Nanobody substitutions against a putative transcriptional regulator from Enterobacterales

Target, possibly a single domain: MVPKRLKAAREAAGLSQEKLAELVGIEGVSLNSRLSNYEVGRNTPSFDFIVRIAKALDYPESYFYTIDDDVAEAILQFHRHKNNAVLNPFYDAQDDARKYKTSLDEAKKMVERLLEFINKSTG

Starting nanobody, numbered sequentially along the chain: QVQLVESGGGLVQAGDSLRLSCAASGRLSDFHLMGWFRQAPGKERERVASIYGSSGDTDYADSVKGRFTISRDNAKRTLYLQMNTLKPEDTAVYYCAALRRGSGEYWGQGTQVTVSS

A model of the two together, with the target as the first chain:
Amino acid sequence: MVPKRLKAAREAAGLSQEKLAELVGIEGVSLNSRLSNYEVGRNTPSFDFIVRIAKALDYPESYFYTIDDDVAEAILQFHRHKNNAVLNPFYDAQDDARKYKTSLDEAKKMVERLLEFINKSTG
Amino acid sequence: QVQLVESGGGLVQAGDSLRLSCAASGRLSDFHLMGWFRQAPGKERERVASIYGSSGDTDYADSVKGRFTISRDNAKRTLYLQMNTLKPEDTAVYYCAALRRGSGEYWGQGTQVTVSS
Repeated sequence: MVPKRLKAAREAAGLSQEKLAELVGIEGVSLNSRLSNYEVGRNTPSFDFIVRIAKALDYPESYFYTIDDDVAEAILQFHRHKNNAVLNPFYDAQDDARKYKTSLDEAKKMVERLLEFINKSTG
Repeated sequence: QVQLVESGGGLVQAGDSLRLSCAASGRLSDFHLMGWFRQAPGKERERVASIYGSSGDTDYADSVKGRFTISRDNAKRTLYLQMNTLKPEDTAVYYCAALRRGSGEYWGQGTQVTVSS
């Protein structure tokens, strides 16, 4: 488990370590210590613990096991927006830019033809 | 601002059933976690039951498995806890709680459940 992912997910939810532990049903008087140790990398949480956290925070489990920051963020965005081609992590930014340019060129051509039509109608 | 209001608590006999309700001011689909928690006098608040918004999966504390059922009605914006075969050990203030991404946690004020022997 990548410790900074747990911390980031908890902080994005606006939760203290104590509140997250309470909400996911972590028992005992050492609730804060257990989460704190996981977040600084002293201890490694079980996969079952990460699944419980992931469900509670609506994060994909793989996020917590991805070292590369950009890949982790892409996995999260895919989870959040899996039906949205624009926000899908497999979306090619160069492909989007090309589509944008094409759409703009088509719109420009439509405006030009409309102006030609107006000029012919008055002329 | 989300408000959660519990109702349905009261004094019952051991072996009785009781259903708690939690009315939410917003859509239940906005919450990734909703749950029931309880606090007995002199003890820390403990999780009783959870329901996860995206999957609808449920999870229960071992002490209530098979006796309690968490459910929700999205149309009525209400979370329920059906408590069967109540025991004196179930005596506590019961709280409804919810977690929404980006907004944090919301808690109700609690409803007292007392189970006499």

All structures and binding outcomes here were computed predictions, not measurements.

Round 1. L33S and L99G replaced two leucines, in CDR1 and CDR3, that lay against target L23 and A56, and target L15, respectively. Afterward, the binder was predicted to bind far more loosely than the starting reference. No reliable pose emerged, probably because the small residues left this hydrophobic patch uncovered.

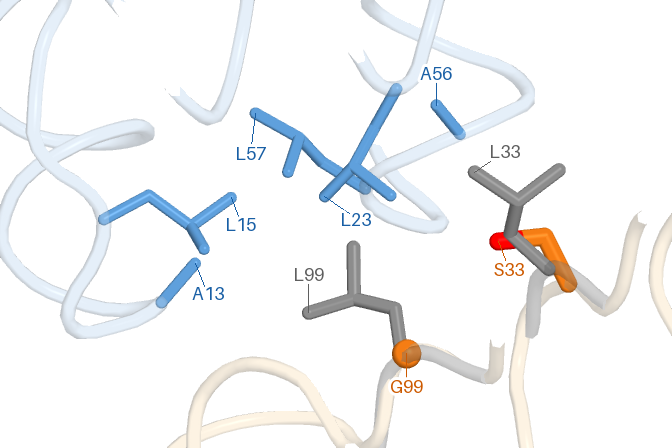
L33S and L99G laid onto the earlier pose near target L15, L23 and A56, with old side chains gray, new ones orange and target residues blue. These views use one predicted model apiece and draw its polar contacts as dashes; the text goes by what most predictions agree on, which may be fewer bonds.

Round 2. L33F changed the contact with target L23 and A56, and E105D shortened a CDR3 side chain touching target L15 and K19. This binder was predicted to outbind the reference and replaced it. Both residues kept their partners, and D105 added a salt bridge to K19. That charge pair or the larger hydrophobic side chain may have helped.

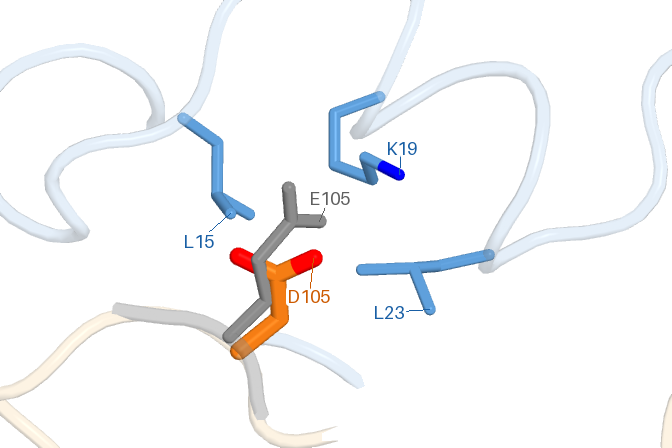
E105D beside target L15, K19 and L23.

Round 3. D59P in CDR2 and G104L in CDR3 replaced residues that grazed target R52 and A13, respectively. The model expected binding to fall steeply, and it could not place the variant confidently. Proline restricts the backbone and leucine lacks glycine's flexibility, so either could have distorted the binder.

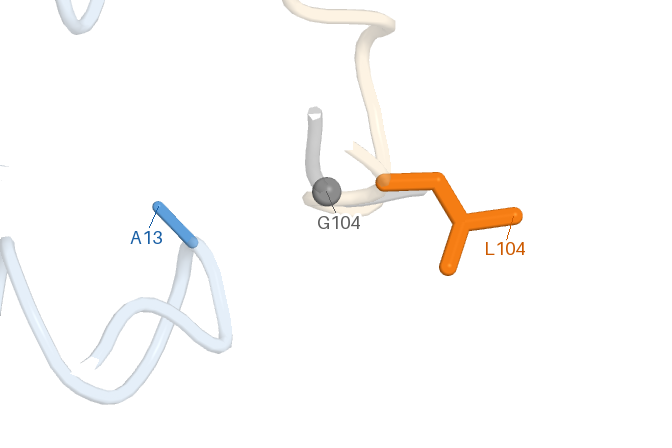
G104L beside target A13.

Round 4. D59V removed the aspartate near target R52, while D105E lengthened the one bridging to target K19. Carrying both, the binder was predicted to bind much worse than the reference. V59 made no lasting contact. E105 still touched target L15 and K19 but lost the salt bridge, possibly part of the cost.

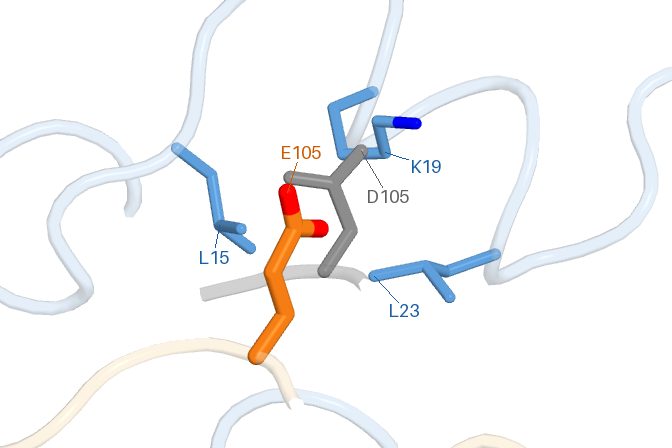
D105E beside target L15, K19 and L23.

Round 5. G102I replaced a CDR3 glycine skimming target A12, and D105E again altered the partner of target L15 and K19. The model estimated that the pair diminished binding. I102 found no stable partner, while E105 kept the salt bridge but left L15. A charge pair alone was apparently insufficient.

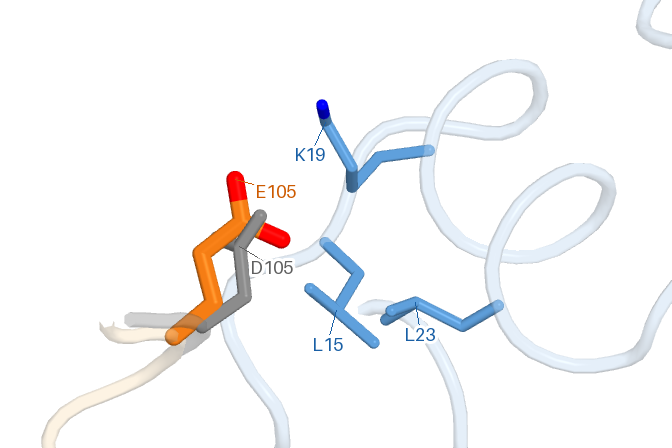
D105E with target L15, K19 and L23.

Round 6. H32T replaced a CDR1 histidine that hydrogen-bonded to the target's A56 backbone and touched its L57 and D58. F33M changed the neighbor resting on target L23 and A56. This variant was predicted to bind more tightly and became the reference. Both positions kept their contacts, and binder R101 gained packing against target D58. Compact threonine or flexible methionine may have fitted more easily.

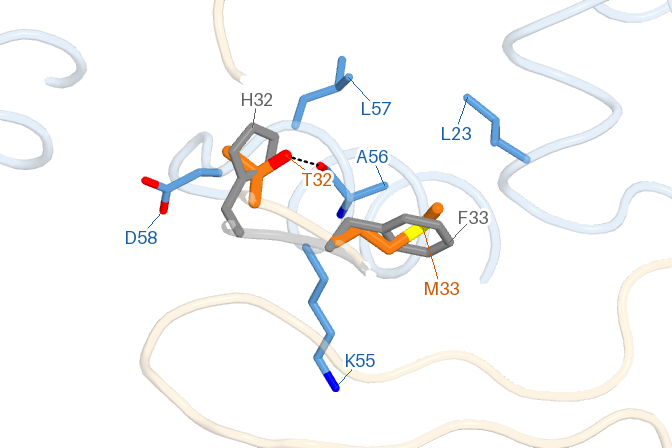
H32T and F33M beside target L23, A56, L57 and D58.

Round 7. T32L and G104F replaced residues hydrogen-bonded to the target backbone at A56 and A13, respectively. After these substitutions, predicted binding was far looser. L32 still touched target L57 and D58, but both hydrogen bonds disappeared. Those losses probably outweighed the new contacts binder R47 made with target V24.

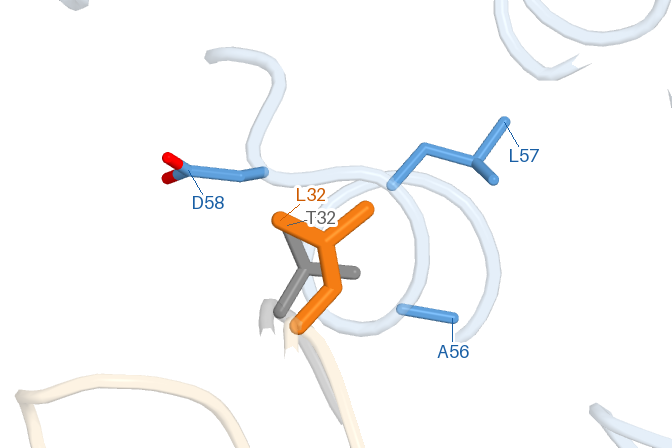
T32L beside target A56, L57 and D58.

Round 8. D59P and D105N replaced aspartates that, in the current reference, formed salt bridges with target R52 and K19. The binder was predicted to underperform the reference badly, and no dependable pose was found. Neither replacement was charged, so lost attraction was a plausible cause, as was strain from proline.

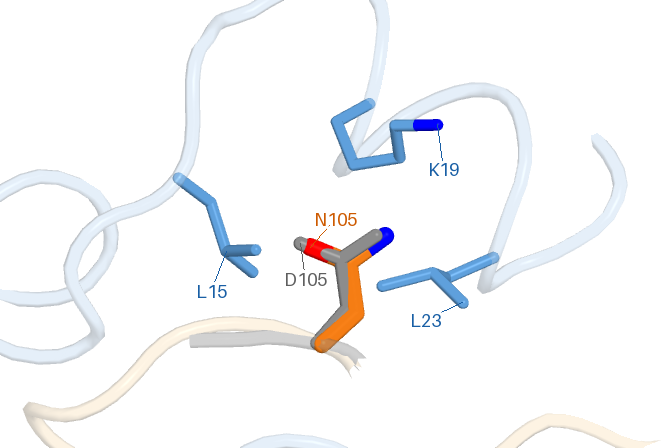
D105N laid onto the earlier pose near target L15, K19 and L23.

Round 9. G102A added a methyl where the binder brushed target A12 and A13, and D105T changed the partner of target L15 and K19. The model expected binding to fall. A102 remained marginal, while T105 touched target L23 instead of its former partners. The missing salt bridge probably contributed.

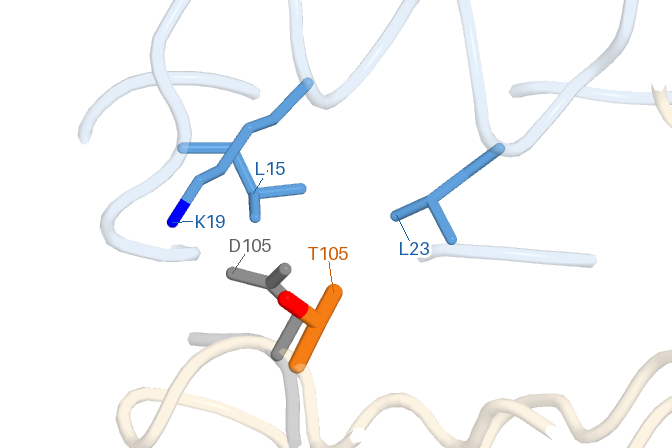
D105T beside target L15, K19 and L23.

Round 10. D57Y replaced the CDR2 aspartate paired with target K55, and L99D replaced the leucine on target L15. Carrying these, the binder was modelled as binding far worse than the reference, with no trustworthy pose. Putting a charge against a hydrophobic patch was likely costly, though the lost K55 pairing could also have mattered.

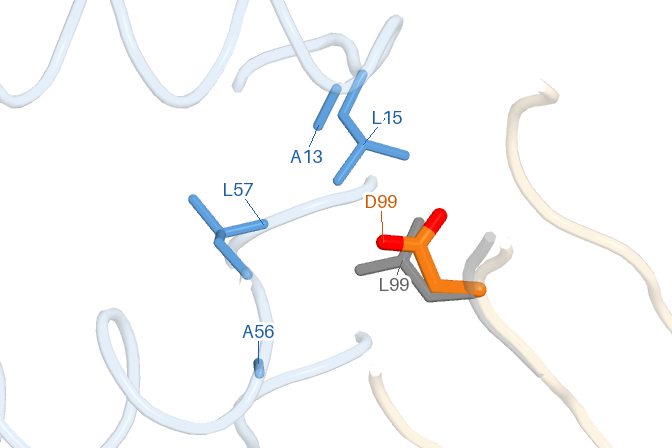
L99D laid onto the earlier pose near target A13, L15, A56 and L57.

Round 11. D57K reversed the charge facing target K55, and G104Y replaced the glycine bonded to the target's A13 backbone. The model estimated a severe loss of binding and settled on no pose. Repulsion between lysines or crowding at binder position 104 could have been responsible.

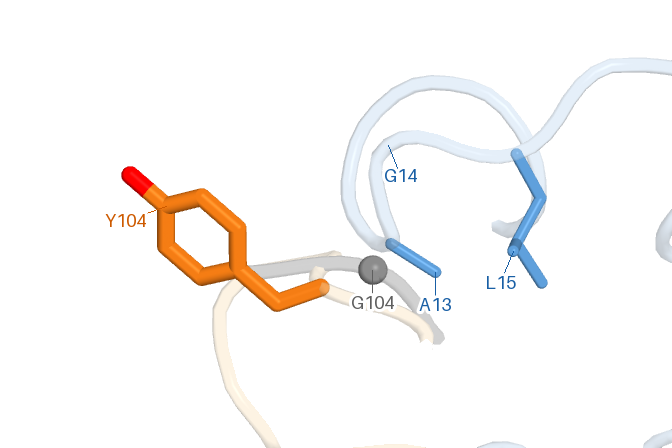
G104Y laid onto the earlier pose near target A13, G14 and L15.

Round 12. D57Y and D105W put aromatics in place of the aspartates paired with target K55 and K19. This variant was predicted to bind far less tightly than the reference. Its placement was uncertain, plausibly because bulky, neutral rings could not sustain either salt bridge.

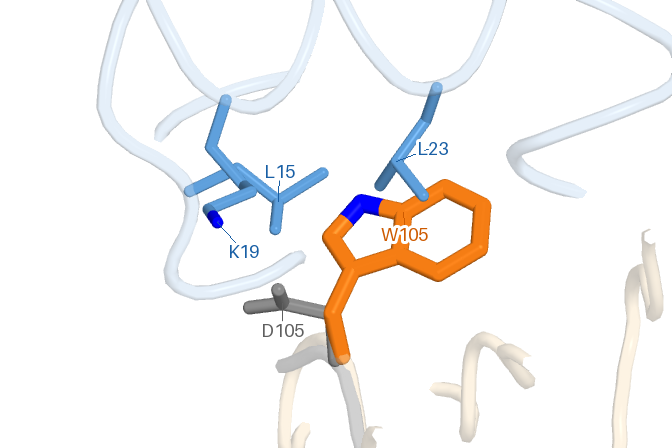
D105W laid onto the earlier pose near target L15, K19 and L23.

Round 13. F31L changed a CDR1 residue with no consistent target contact, and L99I reshaped the one on target L15. Afterward, the binder was predicted to bind tighter, and it became the reference. The pose shifted: I99 covered target L15, L23 and A56, while L31 and binder M34 met target F90. The backbones of binder L28 and S29 hydrogen-bonded to target D95. The broader interface probably helped, though neither substitution was tested alone.

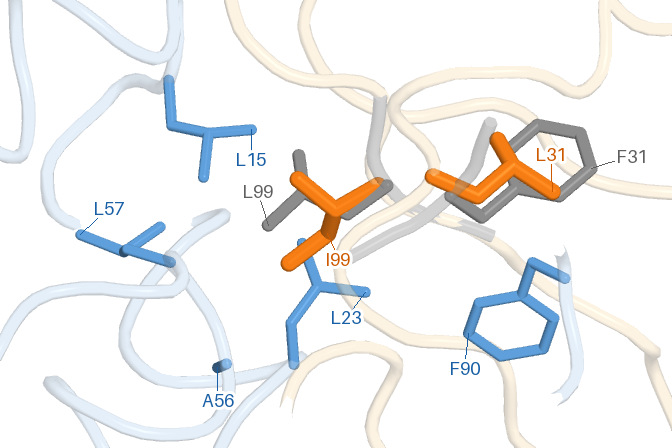
F31L and L99I near target L15, L23, A56 and F90, with the old binder laid onto the new pose.

Round 14. G53I replaced a CDR2 glycine skirting target L87 through F90, and S103R replaced a CDR3 serine grazing target A13. The binder was predicted to match the reference, which was retained. I53 packed against target P89 and F90, but binder I51 lost F90, suggesting an exchange of contacts without net gain. R103 stayed peripheral.

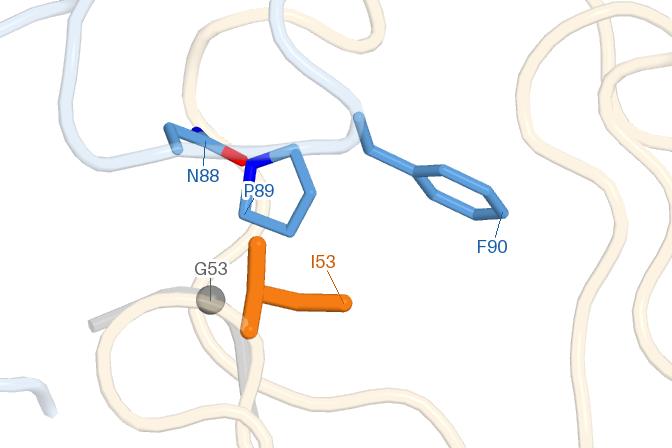
G53I beside target N88, P89 and F90.

Round 15. G53S changed the same glycine near target P89, and D57T replaced the partner of target K55. The model expected binding to hold, and the reference stayed. S53 touched P89, while T57 lost the salt bridge. That bridge thus seemed dispensable here, perhaps offset by new packing of binder L28 and R77 on target F90.

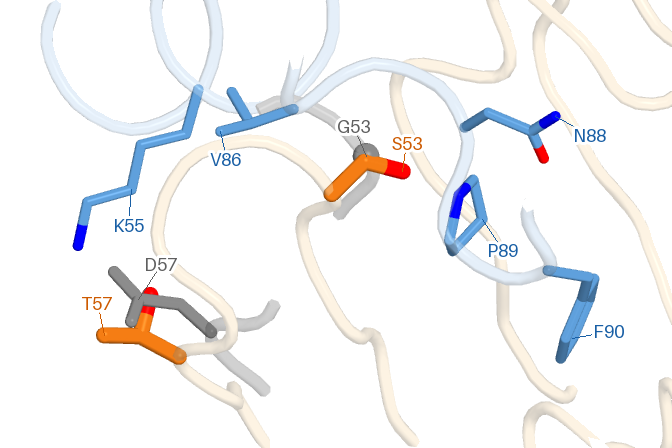
G53S and D57T near target K55, P89 and F90.

Round 16. D30N neutralized a CDR1 aspartate paired with target K99, and D59Y changed a residue now lacking stable target contact. Carrying both, the binder was predicted to bind worse than the reference. N30 only grazed K99, Y59 found no partner, and the backbone bonds from binder L28 and S29 to target D95 vanished. CDR1 had probably lost part of its anchoring.

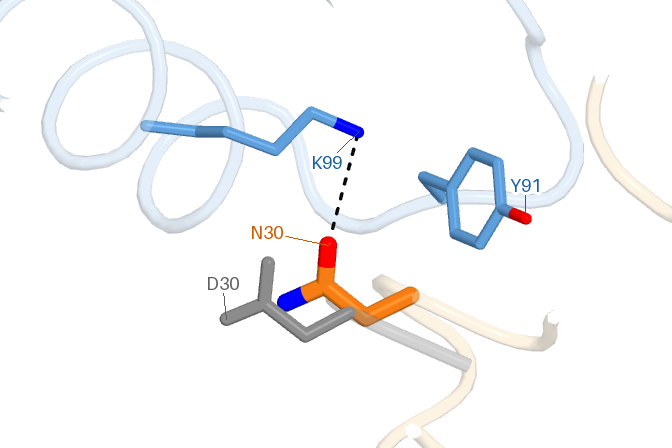
D30N beside target Y91 and K99.

The best design came from round 13 and carried F31L, H32T, L33M, L99I and E105D. It had a confidently modelled interface and was predicted to bind far better than the start.

Final sequence: QVQLVESGGGLVQAGDSLRLSCAASGRLSDLTMMGWFRQAPGKERERVASIYGSSGDTDYADSVKGRFTISRDNAKRTLYLQMNTLKPEDTAVYYCAAIRRGSGDYWGQGTQVTVSS

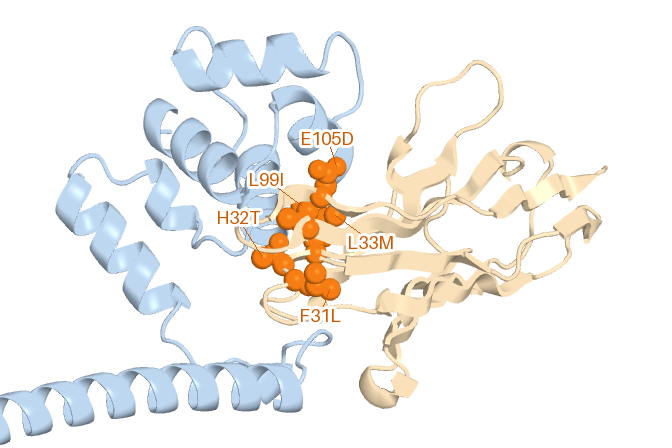
The final complex, with the target pale blue, the binder pale orange and side chains differing from the start as orange spheres.

The predictions favored hydrophobic cover over two target surfaces. Binder M33 and I99, supported by framework F37 and W107, covered the helical face around target L15, L23 and A56. Binder L31, M34 and I51 gathered around target F90.

Around these patches, the predictions favored acidic binder residues facing target lysines, especially D105 at K19 and probably D30 at K99, with D57 at K55 more negotiable. Binder R45, R77 and R101 complemented target E22, D92 and D58. Hydrogen bonding suited a small polar residue at binder 32 facing target A56, glycine at 104 facing target A13, and the CDR1 backbone facing target D95.

The predictions disfavored variants that shrank binder 33 and 99 together, put a charge at 99, added bulk at 104, or replaced D59, G102 or D105. Because substitutions always came in pairs, each single-position preference remains an inference.